# Varying a nanobody against a PemK/MazF family toxin

The surface covered by this nanobody was made up of the target's N-terminal strand, several other strand segments, and the helices and loops at their edges. It mixed hydrophobic side chains and exposed backbone with charged residues, many of them lysines. The target was a type II toxin-antitoxin system PemK/MazF family toxin from Bacillota.

Target sequence: MEKKIMRGDIFYADLGTAIGSEQGGVRPVLIIQNNVGNKYSPTVIIAAITGSKKAEIPTHIMFSKHSSLRSKSTVLLEQIRTIDKSRLMGYIGNTSVRTQKKIDQALAVSIGIQKRKRR

Starting nanobody: EVQLLESGGGEVQPGGSLRLSCAASGFTVSDYQMSWYRQAPGKQREWVSTITRSGRTGYAESVKGRFTISRDNAKNTLYLQMSSLRAEDTAVYYCAKIELGKSNLDFWLESWGQGTLVTVKP

This is the structural model for those sequences.
Amino acid sequence: MEKKIMRGDIFYADLGTAIGSEQGGVRPVLIIQNNVGNKYSPTVIIAAITGSKKAEIPTHIMFSKHSSLRSKSTVLLEQIRTIDKSRLMGYIGNTSVRTQKKIDQALAVSIGIQKRKRR
Amino acid sequence: EVQLLESGGGEVQPGGSLRLSCAASGFTVSDYQMSWYRQAPGKQREWVSTITRSGRTGYAESVKGRFTISRDNAKNTLYLQMSSLRAEDTAVYYCAKIELGKSNLDFWLESWGQGTLVTVKP
Repeated sequence: MEKKIMRGDIFYADLGTAIGSEQGGVRPVLIIQNNVGNKYSPTVIIAAITGSKKAEIPTHIMFSKHSSLRSKSTVLLEQIRTIDKSRLMGYIGNTSVRTQKKIDQALAVSIGIQKRKRR
Repeated sequence: EVQLLESGGGEVQPGGSLRLSCAASGFTVSDYQMSWYRQAPGKQREWVSTITRSGRTGYAESVKGRFTISRDNAKNTLYLQMSSLRAEDTAVYYCAKIELGKSNLDFWLESWGQGTLVTVKP
């Protein structure tokens, strides 16, 4: 049986030892890499998901209840990393198109891409 | 031939314990990432726990602190020790061999057995 790794998927992943305020350990992650990269690269780009953070800032996107996640899980688009695909531990679901649009906006904020400031 | 045979399921009272076993043949358990999944009636299959080749473990939030994944390399067997069982743990439990497709990096390859039923009754 096969599962393609796709942008917007949620996996549990082993992020290893964190330093300082980094998100580490085994936790859910969101795949934010484009699907050409997901197909051909040994690595993926992910954003960490936490159940404990409640701050409402532009780079945090809260999920509705997901069957495999705690209630009020939050994607941290400021906690992005490239990881080897071998760090992925379990596929737990995907995100809606509506949620992916919010993630796109949050990611643009996180990395400093803002079309209103493109003058 | 890769085979995975789950066992150890049964009926148990809330708060009880069970140990699930997964006897593997056709491959060496320690060479692969191994996982447990479960599927409750009318629900989608959900990830429960993983042990990596290096022995690091991960758990779904719903089972963390109550379930322990382990393996016995001499017996080529994967285990899931379940404790403090609840009604919502009722499901068919599946052992899975996990690998990333080497020649085609976009596939998450899963092989699993027929499952073992766990029923938690008050």

Residues were numbered sequentially along each chain, not by an antibody scheme. Every structure and outcome here reflected a computed picture of the interface, and none came from an experiment.

At the start, the binder's CDR3 ran along target residues Met1 to Ile5 and also reached Lys39, Pro42 and Lys85. CDR1, CDR2 and part of the framework gathered around target Leu88 to Gly90, with further contacts to Tyr12, Asp14 and Arg70.

## Round 1: tryptophan 108 to tyrosine

Changing tryptophan 108 to tyrosine in CDR3 was predicted to be neutral, and the starting design remained the running best. The tryptophan had made a backbone hydrogen bond with target Lys3 and lain against Lys3, Phe11, Leu88 and Met89. The smaller, more polar tyrosine rested only on target Glu2. The contacts did not explain why so much could be lost without a penalty.

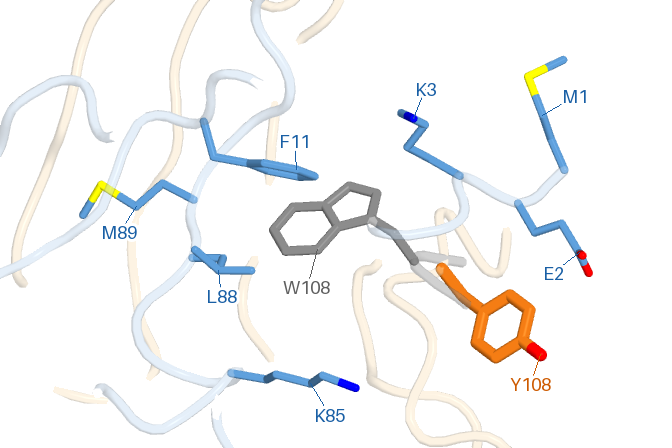
Tryptophan 108 (gray) to tyrosine (orange), with target residues including Glu2, Lys3, Phe11, Leu88 and Met89 in blue. Dashes in these pictures mark polar contacts in a single prediction; the description keeps to bonds found in a majority of the models.

## Round 2: threonine 52 to methionine, glycine 58 to tryptophan

Two CDR2 mutations, threonine 52 to methionine and glycine 58 to tryptophan, were together predicted to be severely damaging and were dropped. Both original residues had grazed target Met89, and the glycine also Val26. The variant could not be placed reliably on the target. Added bulk may have crowded this surface, though neither mutation could be blamed individually.

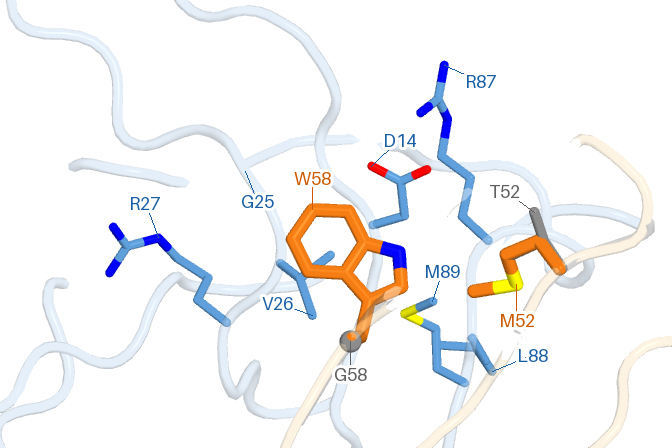
Threonine 52 to methionine and glycine 58 to tryptophan, overlaid on the earlier pose near target Asp14, Val26 and Met89.

## Round 3: threonine 50 to tyrosine

The CDR2 mutation of threonine 50 to tyrosine underperformed heavily in silico and was not kept. The threonine had leaned on target Met89 while hydrogen bonding to its backbone, whereas the variant had no dependable binding geometry. Tyrosine also carries a hydroxyl, but at the far end of a ring that was probably too large for the space.

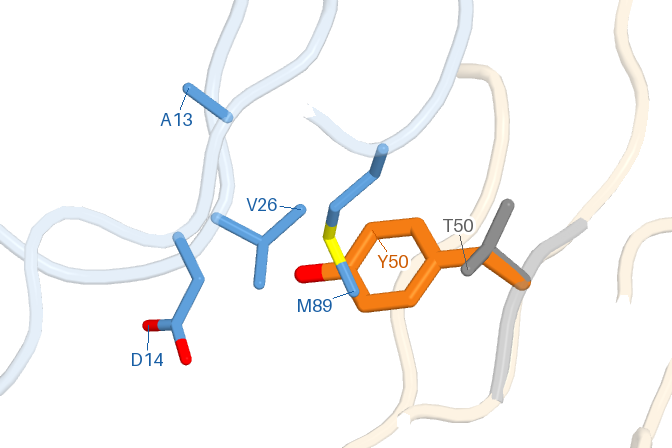
Threonine 50 to tyrosine, superimposed on the earlier pose beside target Ala13, Asp14, Val26 and Met89.

## Round 4: arginine 56 to proline, glycine 58 to proline

Mutating arginine 56 to proline and glycine 58 to proline was expected to reduce affinity sharply, so the running best stood. The arginine had formed a salt bridge with target Asp14, and the glycine had sat at the fringe of target Val26 and Met89. The new complex was too uncertain to assign contacts. Losing the charge pair, restricting the CDR2 backbone with prolines, or both could have been responsible.

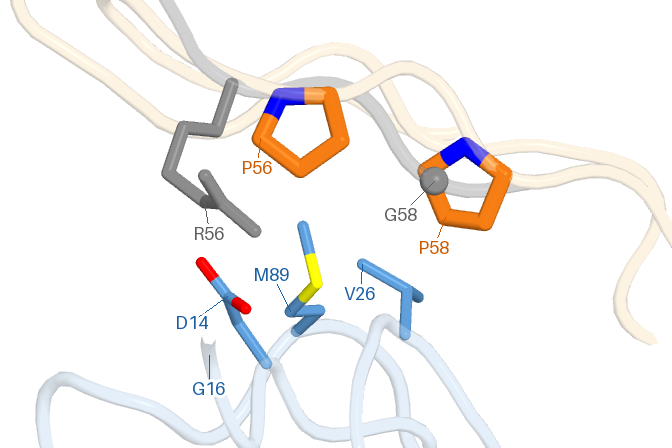
Arginine 56 to proline and glycine 58 to proline, with target Asp14, Gly16, Val26 and Met89.

## Round 5: threonine 50 to leucine

Threonine 50 to leucine was predicted to be deleterious and was set aside. Leucine has no hydroxyl to offer the backbone of target Met89, and the variant's position on the target was again unresolved. Taken with the tyrosine result, this suggested that the site favored a short side chain able to hydrogen bond.

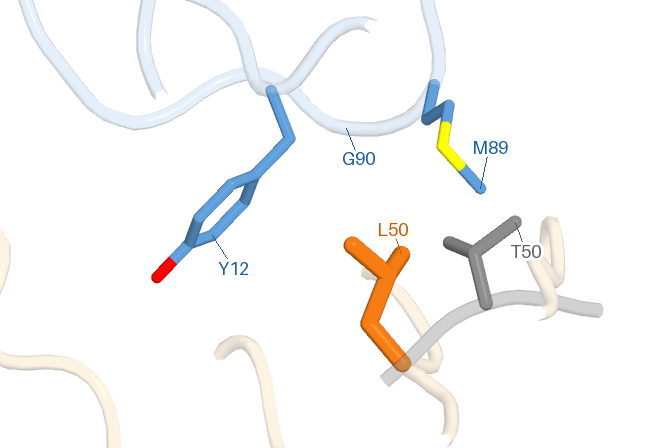
Threonine 50 to leucine, near target Tyr12, Met89 and Gly90.

## Round 6: leucine 105 to isoleucine, phenylalanine 107 to arginine

With leucine 105 to isoleucine and phenylalanine 107 to arginine, both in CDR3, the design outperformed the start in silico and became the running best. Ile105 retained the leucine's contact with target Pro42 and its backbone hydrogen bond to Lys85, and added packing against Tyr40. Arg107 lay against target Glu2 and Lys4 as the phenylalanine had, but now formed a salt bridge with Glu2, at the price of a positive charge close to Lys4. Binder Trp108 also reached target Gly90. The salt bridge was a plausible source of the gain, although this round alone could not separate the two mutations.

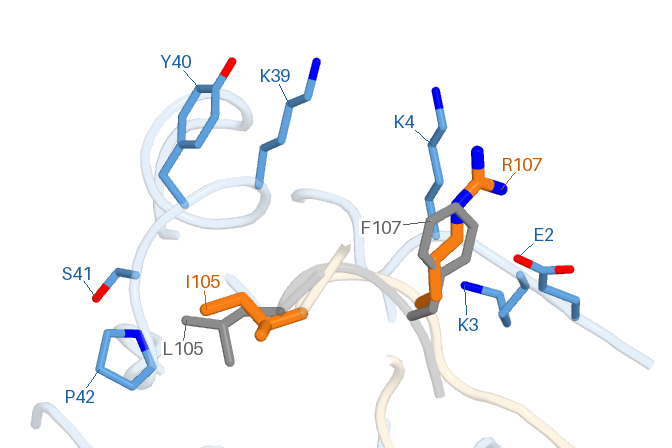
Leucine 105 to isoleucine and phenylalanine 107 to arginine, with target Glu2, Lys4, Tyr40 and Pro42.

## Round 7: leucine 109 to arginine

Leucine 109 to arginine in CDR3 was predicted to be tolerated but no better, and was not carried forward. The arginine preserved the leucine's packing against target Glu2 and added a salt bridge to it, while binder Gln33 lost its hydrogen bond to the backbone of target Met89. These changes may have cancelled out, or Glu2, already paired with binder Arg107, may have had little more to give.

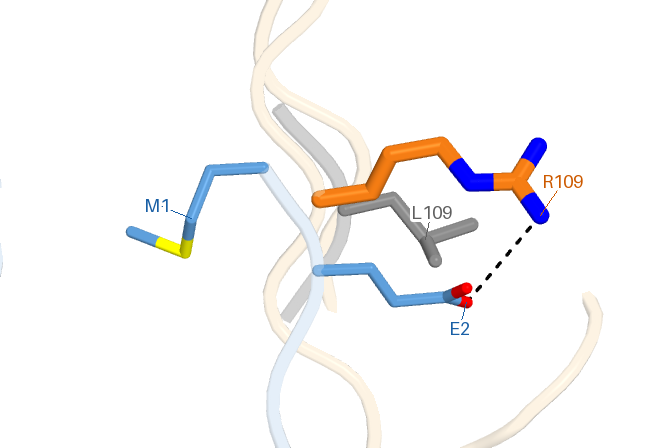
Leucine 109 to arginine, beside target Met1 and Glu2.

## Round 8: glutamate 110 to phenylalanine

Changing glutamate 110 to phenylalanine in CDR3 was expected to enhance affinity, and the variant became the running best. The backbone hydrogen bond with target Met1 survived. The glutamate had rested against Met1, whereas the ring settled on target Glu2, which binder Leu109 ceased to contact. Removing a negative charge near the acidic Glu2 may have helped, as may the broader packing surface of the ring.

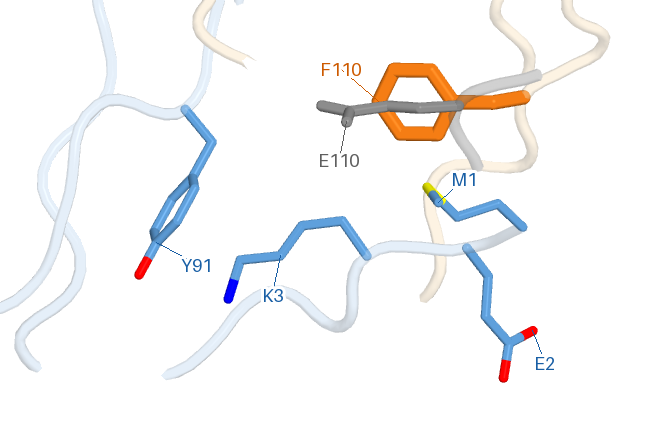
Glutamate 110 to phenylalanine, with target Met1, Glu2, Lys3 and Tyr91.

## Round 9: arginine 107 to tyrosine

Arginine 107 to tyrosine was inferior by the score, so the arginine stayed. The tyrosine still touched target Lys4 but gave up both the packing and the salt bridge with Glu2. Pairing with Glu2 appeared to be worth more than relieving the repulsion from Lys4.

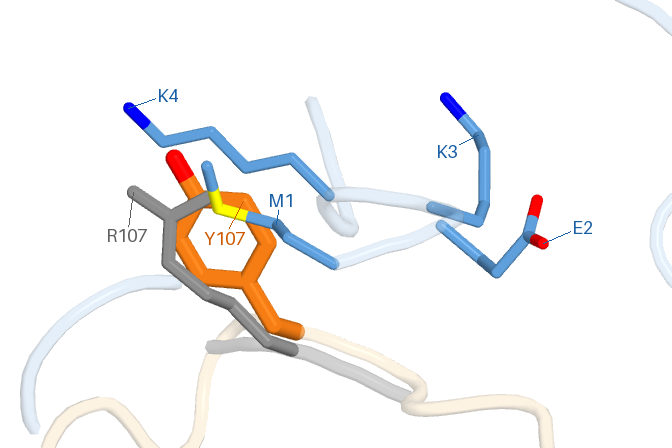
Arginine 107 to tyrosine, alongside target Met1 to Lys4.

## Round 10: threonine 50 to leucine, arginine 56 to histidine

The combination of threonine 50 to leucine and arginine 56 to histidine was predicted to be strongly deleterious and was discarded. It removed the hydroxyl that bonded to the backbone of target Met89 and put a shorter, mostly uncharged residue in place of the partner of target Asp14. No trustworthy arrangement of the complex emerged. The leucine alone had cost less in round 5, hinting that the histidine added harm, although the parent designs differed.

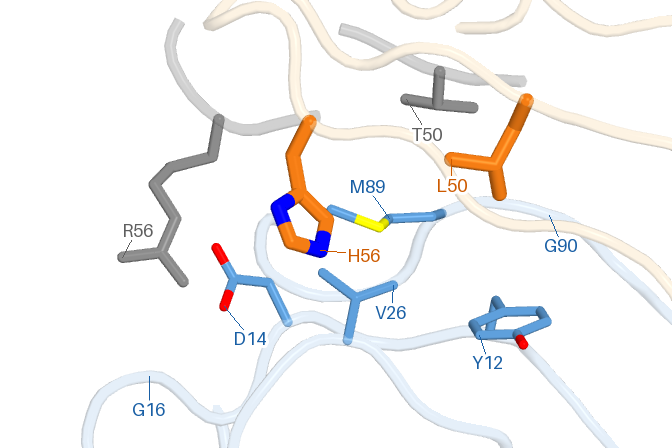
Threonine 50 to leucine and arginine 56 to histidine, with target Tyr12, Asp14, Val26 and Met89.

## Round 11: isoleucine 105 to leucine

Returning isoleucine 105 to leucine was predicted to be advantageous and gave a new running best. Both residues lay against target Tyr40, Ser41 and Pro42 and made a backbone hydrogen bond to Lys85, but the leucine added a main-chain hydrogen bond with target Lys39. Binder Asn104 now met Lys39 too, and binder Asp106 gained packing and a backbone hydrogen bond with target Asn38.

Leucine branches farther from the backbone than isoleucine, which may have let the loop settle closer to this helix. The result also pointed to Arg107 as the likely source of the gain in round 6.

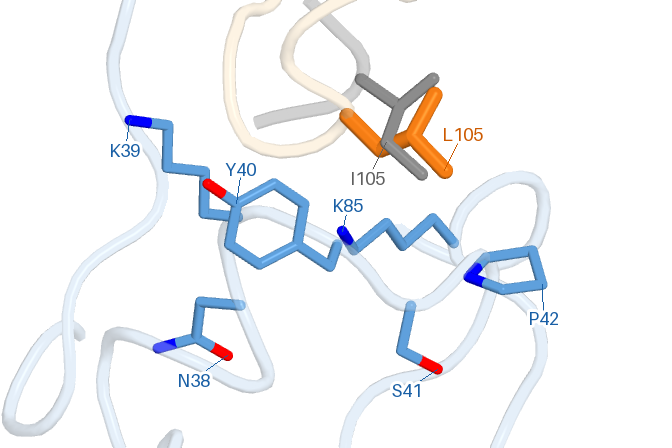
Isoleucine 105 to leucine, with target Asn38 to Pro42 and Lys85.

## Round 12: glycine 58 to valine, phenylalanine 110 to glutamate

The variant carrying glycine 58 to valine and phenylalanine 110 to glutamate underperformed in silico and was not retained. Val58 pressed against target Val26, which the glycine had only brushed. Glu110 held on to target Met1 and hydrogen bonded to the backbone of Tyr91, but lacked the ring's contact with Glu2.

The framework contacts shifted as well. Binder Trp47 gained target Val26 but lost Gly90, Ile92 and its hydrogen bond to the Met89 backbone. Binder Tyr37 picked up a bond to that backbone, and binder Gln44 met target Ser68. Undoing round 8 probably contributed to the decline, while the valine's share remained unclear.

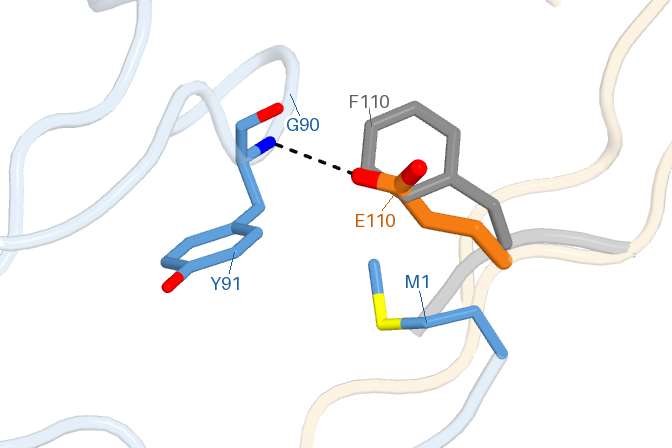
Phenylalanine 110 to glutamate, with the old binder overlaid on the new pose near target Met1, Gly90 and Tyr91.

## Round 13: asparagine 104 to arginine

Asparagine 104 to arginine in CDR3 was predicted to be neutral, leaving the running best unchanged. Like the asparagine, the arginine rested on target Lys39, but it also brought a positive charge near both Lys39 and Lys4. Its flexibility and screening by solvent may have kept that repulsion small.

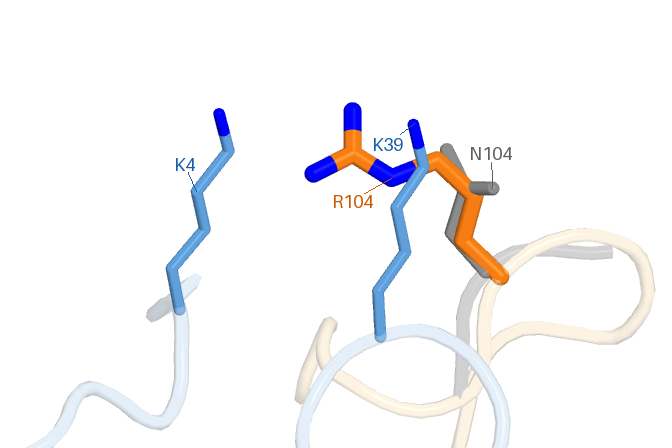
Asparagine 104 to arginine, with target Lys4 and Lys39.

## Round 14: glutamine 33 to tryptophan

In CDR1, glutamine 33 to tryptophan was far inferior by the score and was dropped. The glutamine had hydrogen bonded to the backbone of target Leu88, while the tryptophan lay against target Ser86 instead. The rigid indole probably could not fit where the slender amide had reached, and its new contact seemed a poor substitute.

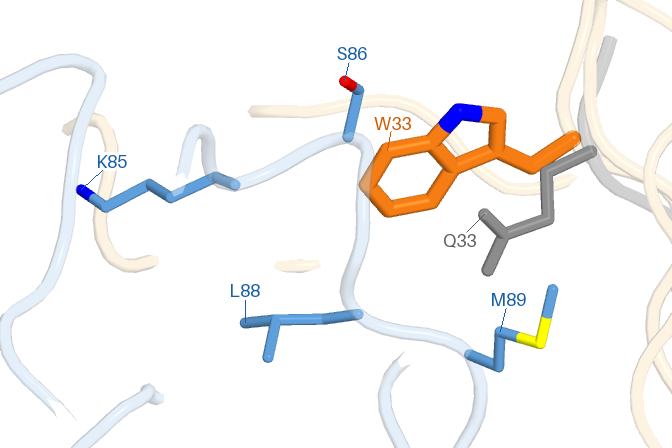
Glutamine 33 to tryptophan, near target Lys85, Ser86, Leu88 and Met89.

## Round 15: asparagine 104 to arginine, arginine 107 to tyrosine

Pairing asparagine 104 to arginine with arginine 107 to tyrosine was expected to reduce affinity, and neither was kept. Arg104 maintained the contact with target Lys39 but again sat near the charges of Lys39 and Lys4. Tyr107 touched target Glu2 and Lys4 without a salt bridge, and binder Asp106 lost its packing against target Lys4 and Asn38. Given the separate results of rounds 9 and 13, the loss of Arg107 was the likelier cause.

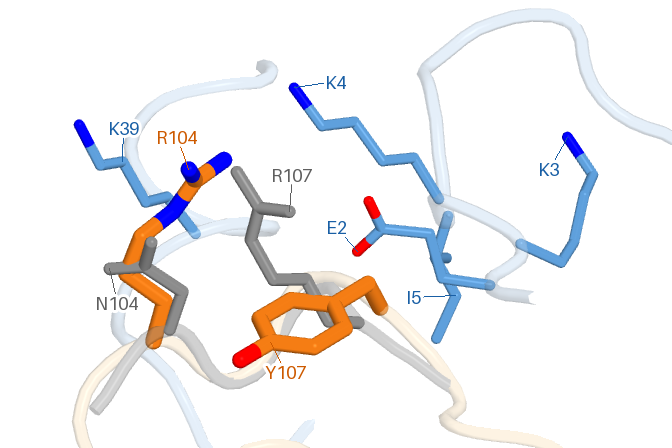
Asparagine 104 to arginine and arginine 107 to tyrosine, with target Glu2, Lys4 and Lys39.

## Round 16: threonine 52 to alanine

Trimming threonine 52 to alanine in CDR2 was predicted to be tolerated, with no gain, so the threonine stayed. In the running best it had rested against target Met89, which the alanine scarcely reached. That contact apparently contributed little, perhaps because binder Trp47, Thr50 and Trp108 already surrounded the methionine.

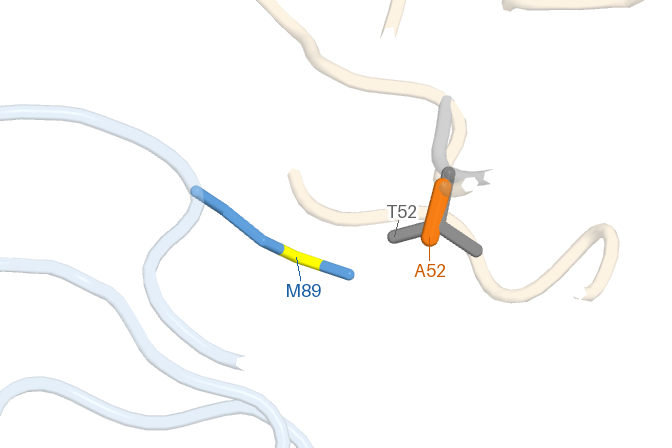
Threonine 52 to alanine, beside target Met89.

## The overall best and what the target favored

The design from round 11 ranked highest and greatly outperformed the start in silico, with a confidently predicted interface. It carried two net mutations, phenylalanine 107 to arginine and glutamate 110 to phenylalanine.

Final nanobody: EVQLLESGGGEVQPGGSLRLSCAASGFTVSDYQMSWYRQAPGKQREWVSTITRSGRTGYAESVKGRFTISRDNAKNTLYLQMSSLRAEDTAVYYCAKIELGKSNLDRWLFSWGQGTLVTVKP

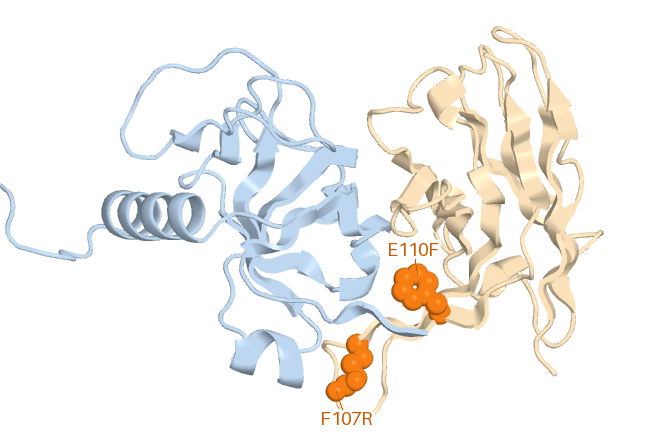
The final complex, with the target in pale blue, the binder in pale orange and the side chains that differ from the start as orange spheres.

The predictions favored a CDR3 that paired with the target's N-terminal backbone through binder positions 106, 108 and 110. Along that stretch they preferred arginine to an aromatic residue at 107, opposite target Glu2, and phenylalanine to glutamate at 110. At binder position 105, leucine suited the target's Asn38 to Pro42 segment better than isoleucine. Extra arginines at 104 or 109 brought nothing, while tyrosine at 108 and alanine at 52 were tolerated.

Around target Leu88 and Met89, the predictions favored modestly sized polar side chains that could reach the backbone, namely binder Gln33 and Thr50, with framework Trp47 packed alongside. They also supported keeping binder Arg56 opposite target Asp14 and glycine at 58, though neither was varied alone. The changes to avoid were large rings at 33 or 50, leucine at 50, the bulky or proline pairs in CDR2, and loss of the positive charge at 107.